# A nanobody against a Rhizobium DUF982 protein, swap by swap

The starting design is a 122-residue nanobody that lies across a helix, a strand and neighbouring loops of its target, a DUF982 domain-containing protein from Rhizobium. Nothing is measured in a lab: structures and outcomes alike are computer predictions.

Target sequence: MSAIGWLVVLVERNQAVYIIASAEDALDLLFSDWPVNSGLPFILAMEACGGAATGAVTEEEAQFAFLAAAMDARVPFDFPK

Starting nanobody: QVQLVETGGGLVQAGGSLRLSCAASGNISDANALGWYRQAPGKQRELVAAIVKDDRALYADSVQGRFTISRDNAKNAVYLQMNSLTPEDTAVYFCNAGLVFSLIDTDWADYWGQGTQVTVSS

Computed backbone of the complex, before any changes:
């Protein structure tokens, strides 16, 4: 159900839970409902997730950048069992 | 809540190795992800490695193949094995935890210790 190289991640924002199964899903969340709009981890995540959509970046690289941004912004996440 | 304290830094020559340790005051088996970060002078703190709940490790491209993150739940410890070090790896290294979200109230601990200095000379 997830993109190749992407581990499905559950992300909590404002009491809602998002299922993030690809760099595209991650980019959508970063763009629409992220607690910050600046800072290096956020910018790198936007760039990597956008680059994965065009094939310039692997899904694995994009996932690392996304998780780094979530940890930096204190956005809770978990992995499905 | 979990507090993490870093040790194992030092001065090494380029090409050398170090193993960093991060001791936890609580139960790290509940952490969703544990990460090693570094901060070089004048730069922002960056994540370099993370280990997630099922022990899958994720690495920044700059350290992939040279660094290995691991954890030992019995010792409440997280490790970073650093090989093939270069001067660009010089930084203060920190460990920190991502918190598992819960349907029940969860205290989020936001703790950064002093870190441990790694200096790689050429």
């Amino acid at each position: 159900m997830s993109a190749i190289g992407w581990l499905v991640v559950l992300v909590e924002r404002n009491q809602a839970v998002y299922i993030i199964a690809s760099a595209e899903d991650a980019l959508d969340l970063l763009f629409s409902d992220w607690p910050v709009n600046s800072g290096l981890p956020f910018i790198l995540a936007m760039e990597a997730c956008g680059g994965a959509a065009t094939g310039a970046v692997t899904e694995e690289e994009a996932q690392f950048a996304f998780l780094a941004a979530a940890m930096d912004a204190r956005v809770p996440f978990d992995f499905p069992k | 809540q979990v507090q993490l304290v870093e040790t194992g830094g030092g001065l090494v020559q380029a090409g050398g190795s170090l193993r960093l340790s991060c001791a936890a005051s609580g139960n790290i088996s509940d952490a969703n992800a544990l990460g090693w970060y570094r901060q070089a002078p004048g730069k922002q703190r960056e994540l370099v490695a993370a280990i997630v709940k099922d022990d899958r490790a994720l690495y920044a491209d700059s350290v992939q193949g040279r660094f290995t993150i691991s954890r030992d739940n019995a010792k409440n410890a997280v490790y970073l094995q650093m090989n093939s070090l270069t001067p660009e790896d010089t930084a203060v290294y920190f460990c920190n935890a991502g918190l598992v979200f819960s349907l029940i109230d969860t205290d989020w601990a936001d703790y950064w210790g002093q870190g441990t200095q790694v200096t790689v000379s050429s």

Numbering runs sequentially along each chain and follows no antibody scheme. In CDR1, N32 hydrogen-bonds to target D78 and the backbone of F77, while A33 rests against the F77 ring. In CDR2, V52 meets target F79 and R56 meets target L7. L58 joins framework residues L47 and A60 around F64 of the target helix. In CDR3, F101 spans target L10, E12 and P76 to D78, and D110 forms a salt bridge with target R74.

Each mutant is built on, and compared with, the template, meaning the leading design at that moment. All swaps are in the nanobody.

## CDR3 and the target loop from R74 to F79

Should W108S/D110S be made, recognition of the target is predicted to deteriorate. W108 has no lasting contact in the starting design, but D110 pairs its negative charge with target R74. Serine cannot supply that charge, and the mutant has no reliably modelled position on the target. The lost salt bridge is a plausible cause, though the tryptophan may also support the shape of CDR3. The template stays.

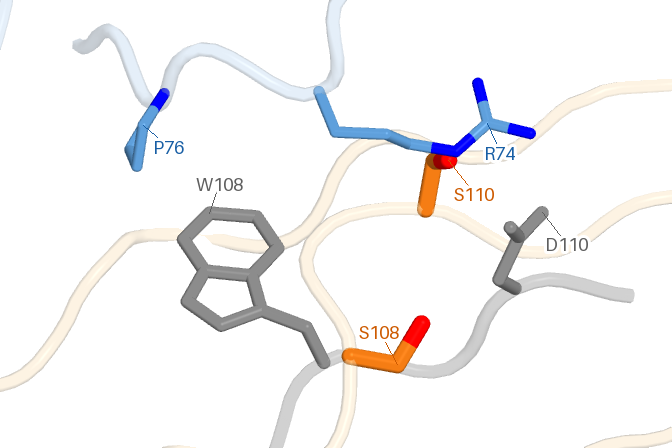
W108S/D110S laid onto the earlier design's pose near target R74 and P76, with old side chains gray, new ones orange and target residues blue. In every panel, a dashed line is a polar contact in that particular model; a bond that most other predictions lack is treated as absent in the text.

The predicted verdict on K53G/G98L is an improvement. In CDR2, K53 only grazes target D78, and the glycine replacing it grazes target L7 and F79. In CDR3, G98 hardly reaches target M71, whereas leucine puts a hydrophobic side chain against target F77.

The nanobody also settles differently. R56 gains a hydrogen bond to the backbone of target G5, and L103 gains target L10 and V11, while F101 gives up target L10 and E12 and D61 leaves target E61. Added hydrophobic contact and the removal of a long lysine could both contribute. This mutant becomes the template.

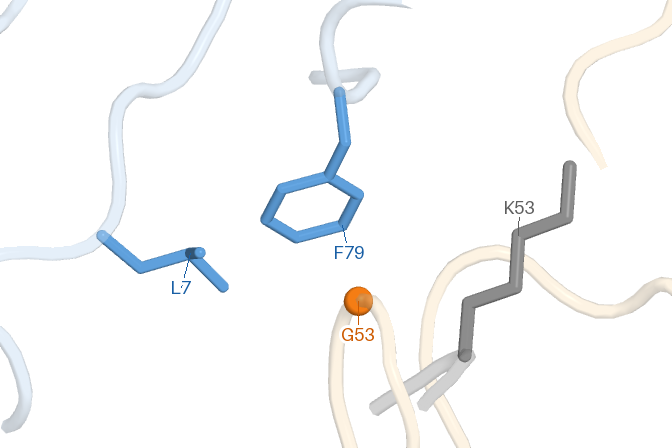
K53G beside target L7 and F79, with the old binder laid onto the new pose.

Evaluating A33G/L103T suggests much poorer binding to the target. A33 offers its methyl group to target F77, and L103 now covers a broad patch made of target L10, V11, E12, V17, P76 and F77. Glycine removes the methyl, and threonine is shorter and more polar than leucine. Both swaps take away nonpolar surface, which may be why no dependable binding arrangement emerges. Neither is kept.

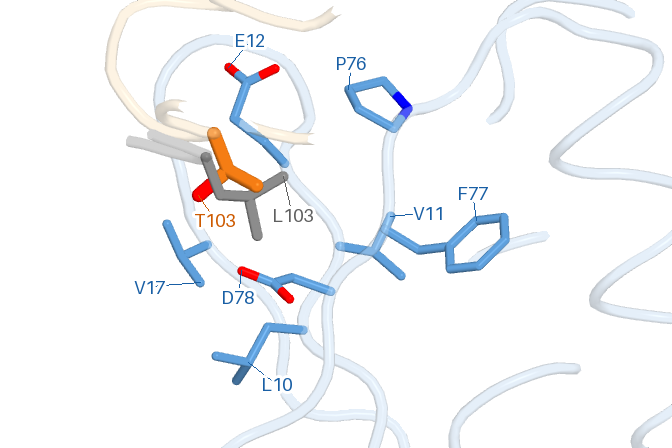
L103T with target L10, V11, E12, V17, P76, F77 and D78.

## CDR2 near target L7 and F79

Introducing R56N/Y59F is expected to leave affinity about unchanged. Asparagine at 56 still touches target L7 but loses the arginine's hydrogen bond to the backbone of target G5. Position 59, also in CDR2, only brushes target F64, with or without its hydroxyl. The hydrogen bond looks dispensable, unless Y59F compensates for it. The template is retained.

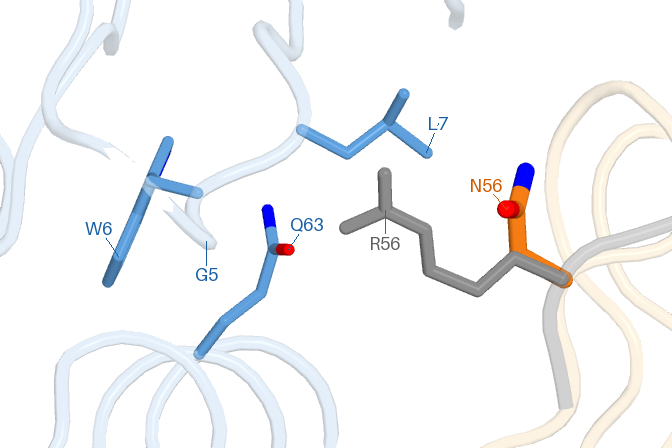
R56N near target G5, W6, L7 and Q63.

Carrying V52A/R56Q, the nanobody forms a weaker predicted interaction than the template does. Glutamine, like asparagine, keeps target L7 and loses the bond to target G5. Alanine at 52 still reaches target F79, but with less hydrophobic bulk than valine. Elsewhere, L103 loses target F77, and D61 again touches the like-charged target E61. Because the previous mutant tolerates losing R56, the smaller residue at 52 is the likelier culprit. The pair is dropped.

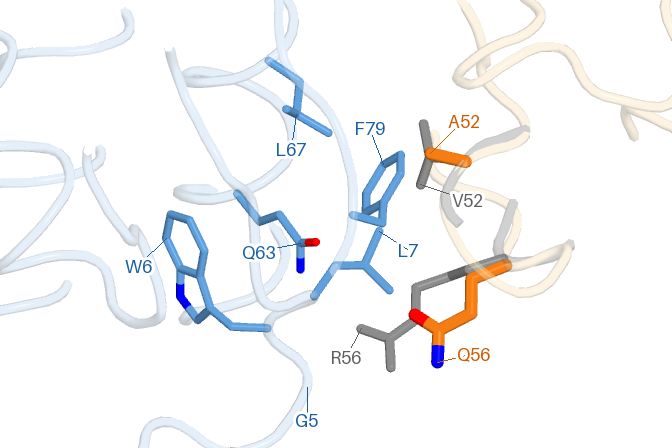
V52A/R56Q with target G5, W6, L7, Q63, L67 and F79.

With V52M/L103Y, recognition of the target is predicted to deteriorate sharply. Methionine replaces the compact valine next to target F79 with a longer, flexible chain. Tyrosine brings a large ring and a hydroxyl to the patch around target L10 and P76 that leucine covers. Either might fit poorly, but the modelled complex is too uncertain to show which. The template stands.

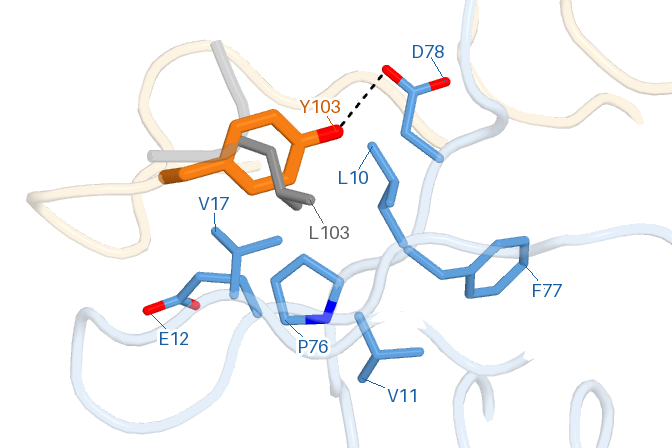
L103Y with target L10, V11, E12, V17, P76, F77 and D78.

The computed summary for N32L/V52D is a major setback. Leucine is close to asparagine in size, but its side chain cannot make the hydrogen bonds to target F77 and D78. Aspartate at 52 would put a charge against the nonpolar ring of target F79, which is usually costly once water is excluded. No trustworthy placement is found, either swap could be responsible, and both are discarded.

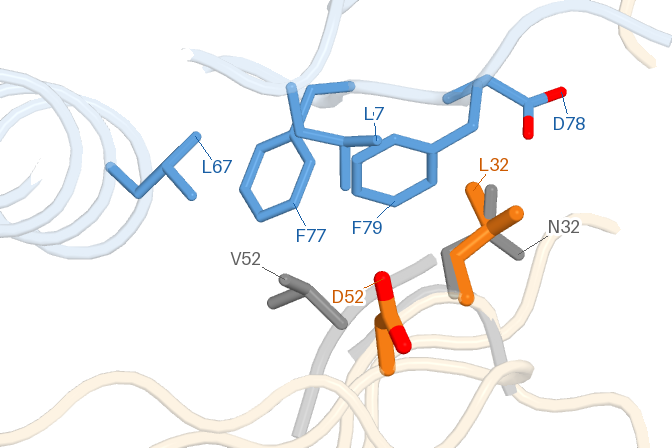
N32L/V52D laid onto the earlier design's pose, with target L7, L67, F77, D78 and F79.

## CDR3 along the target strand, and nearby positions

Assessing D54E/T106G suggests better binding to the target. Position 54 in CDR2 makes no persistent contact as either acid. T106 in CDR3 leans on target E12, and glycine gives that up. Meanwhile L58 gains target E60, and L103 loses target V17. These contacts do not explain the gain, although glycine might let the loop adopt a more comfortable backbone shape. This mutant is the new template.

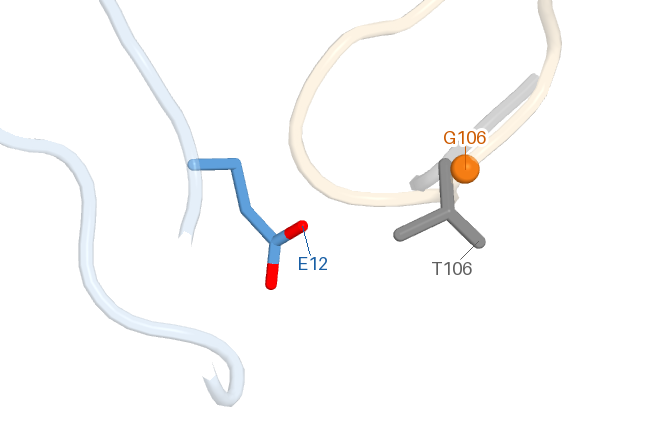
T106G beside target E12.

Introducing A33E/W108V lowers the predicted affinity. Glutamate at 33 keeps target F77 and extends to M71, bringing a charge to a nonpolar spot. W108 lies against target R74 and P76 in this template, and the smaller valine holds neither.

L47 and A50 gain target M71, and V52 gains target F77. However, N32 loses its bond to the F77 backbone, L98 loses that same target residue, and L58 loses target E60. The glutamate may be disturbing its neighbours, and the missing indole ring may add to the cost. The template is unchanged.

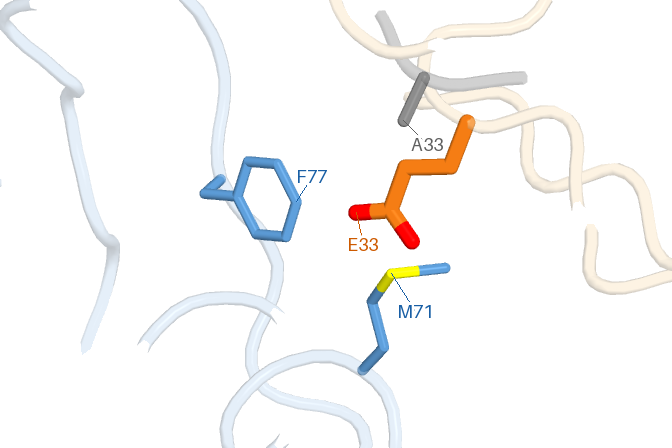
A33E with target M71 and F77.

With L103V/I104F, the modelled interaction is far weaker than the template's. L103 contacts target L10, V11, E12 and P76. The shorter valine keeps only E12 of these, and touches target V17 and D78 instead. I104 sits against target Q15, while phenylalanine merely skims target Q15 and V17. L58 also loses target E60. Both new residues are hydrophobic, so shape and reach appear to matter here as well. Neither carries forward.

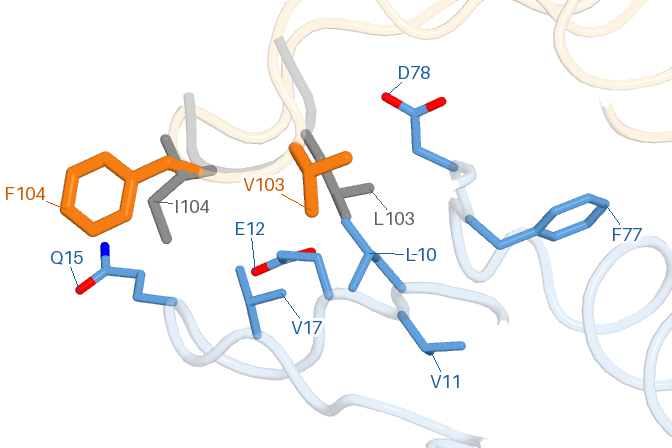
L103V/I104F with target L10, V11, E12, Q15, V17, F77 and D78.

Should L58M/L98Q be made, recognition is expected to continue much as before. Methionine at 58 keeps target F64 and trades target E60 for Q63. Glutamine at 98 only brushes target M71 and F77, where leucine fits against both and against P76. Elsewhere, L47 gains target M71, I104 gains target A16, and L103 exchanges target V11 for V17. These adjustments may offset the looser contact at 98, which cautions against crediting L98 alone for the earlier gain. The template remains.

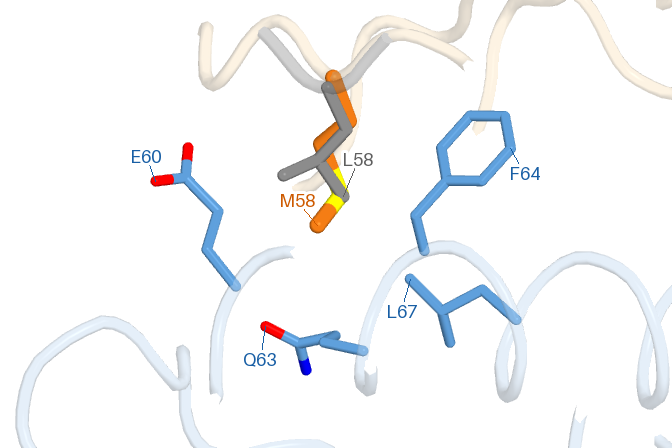
L58M with target E60, Q63, F64 and L67.

The forecast for G53Y/L103S is a severe setback. Tyrosine adds a large ring where glycine lies just within reach of target L7 and F79. Serine strips away the hydrophobic side chain that covers target L10, V11, E12 and P76. The mutant cannot be placed with any certainty and is set aside. Every replacement of L103 has accompanied a large predicted loss, though always with a second swap.

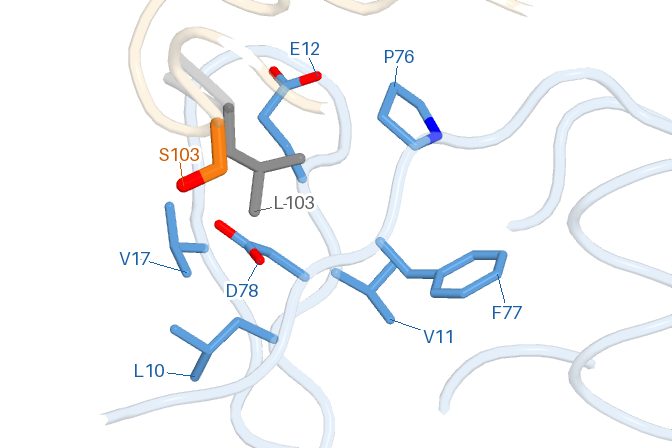
L103S with target L10, V11, E12, V17, P76, F77 and D78.

## CDR2 between the target helix and loops

Modelling L58I/D110G suggests much poorer binding to the target. Isoleucine moves the side-chain branch closer to the backbone at a position touching target E60 and F64. Glycine at 110 removes the salt bridge to target R74. As with the earlier mutant lacking D110, no reliable complex emerges, but L58I may share the blame. The template holds.

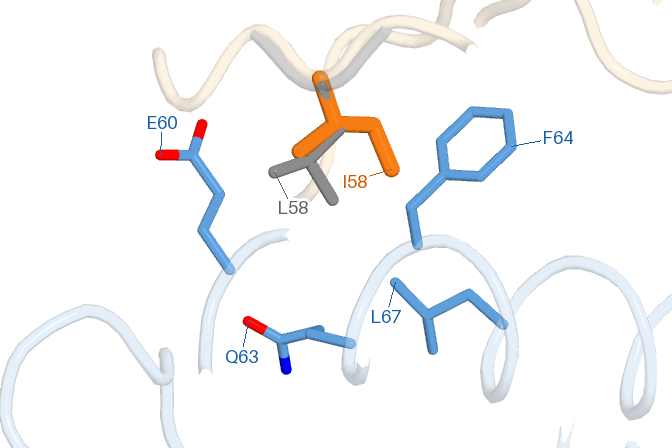
L58I laid onto the earlier design's pose, with target E60, Q63, F64 and L67.

Introducing L58I/W108Y greatly decreases the computed affinity. Isoleucine keeps target F64 and trades target E60 for L67. Tyrosine at 108 keeps target P76 and hydrogen-bonds to the backbone of target R74, in place of the tryptophan's broader contact. R56 gains a hydrogen bond to target Q63, and L47 gains target M71.

The contacts offer no clear reason for so large a loss. Both L58I mutants fare badly while the L58M mutant holds level, hinting that branching next to the backbone suits this position poorly. The pair is not kept.

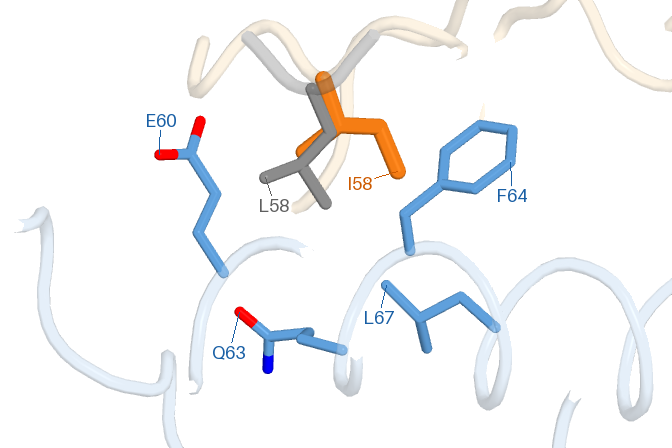
L58I with target E60, Q63, F64 and L67.

Carrying G53Y/L98R, the nanobody is predicted to interact more weakly than the template. Tyrosine makes fuller contact with target F79 than glycine does. Arginine keeps target M71 and F77, loses P76, and hydrogen-bonds to the backbone of target V75. L47 gains target M71, and L103 exchanges target V11 for V17. N32 loses its bond to the backbone of target F77, so the two larger side chains may be nudging CDR1 out of position. The template stays.

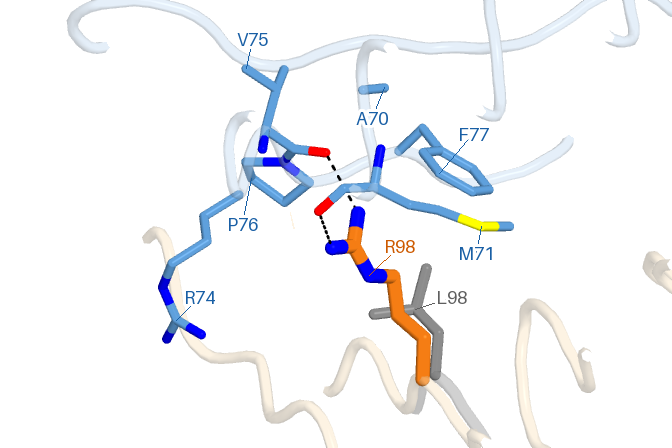
L98R with target A70, M71, R74, V75, P76 and F77.

Should V52I/Y59F be made, predicted recognition of the target improves greatly. In the template, V52 touches target L67 and F79. Isoleucine, one carbon larger, keeps L67 and reaches target L7 and F77, while N32 takes up the contact with F79. F59 only brushes target F64, as the tyrosine does.

Y59F also appears in a neutral mutant, so V52I is the likelier source of the gain, though it is never tested alone. Isoleucine seems to fill a hydrophobic hollow while keeping valine's branched shape, which alanine, methionine and aspartate all lack. Both swaps are kept.

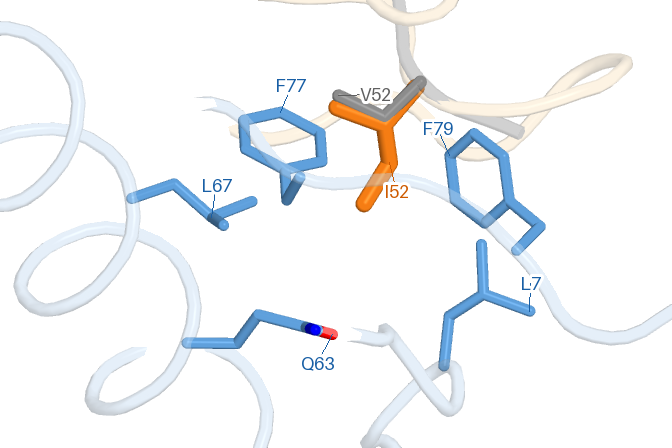
V52I with target L7, Q63, L67, F77 and F79.

## What this target wants

The best design carries V52I, K53G, D54E, Y59F, G98L and T106G. Its interface is confidently modelled, and its predicted binding is far better than that of the start.

Final nanobody: QVQLVETGGGLVQAGGSLRLSCAASGNISDANALGWYRQAPGKQRELVAAIIGEDRALFADSVQGRFTISRDNAKNAVYLQMNSLTPEDTAVYFCNALLVFSLIDGDWADYWGQGTQVTVSS

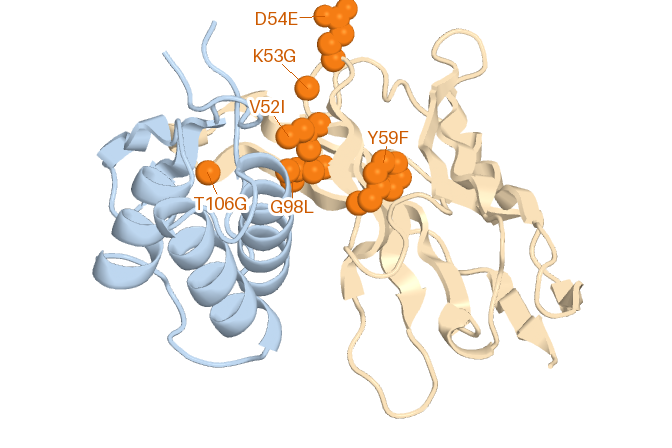
The whole final complex, with the target pale blue, the binder pale orange and side chains that differ from the start as orange spheres.

The predictions favor well-fitted hydrophobic side chains: isoleucine at 52 among target L7, L67 and F77, and leucine at 103 across the target strand and P76. Around target F64, they favor leucine at 58, with methionine apparently tolerated, alongside L47 and A60. Target F77 is flanked by a small alanine at 33 and leucine at 98, although glutamine at 98 also appears acceptable.

The polar contacts to preserve are N32's hydrogen bonds to target F77 and D78, and D110's salt bridge to target R74, with W108 lying alongside. Glycine at 53 and 106 accompanies predicted gains, and R56 looks replaceable.

Since every mutant pairs two swaps, the warnings are inferences. The predictions disfavor charge at 33, 52 or 98, alanine or methionine at 52, tyrosine at 53, isoleucine at 58, smaller residues at 108, loss of the acid at 110, and shorter, polar or aromatic replacements for L103.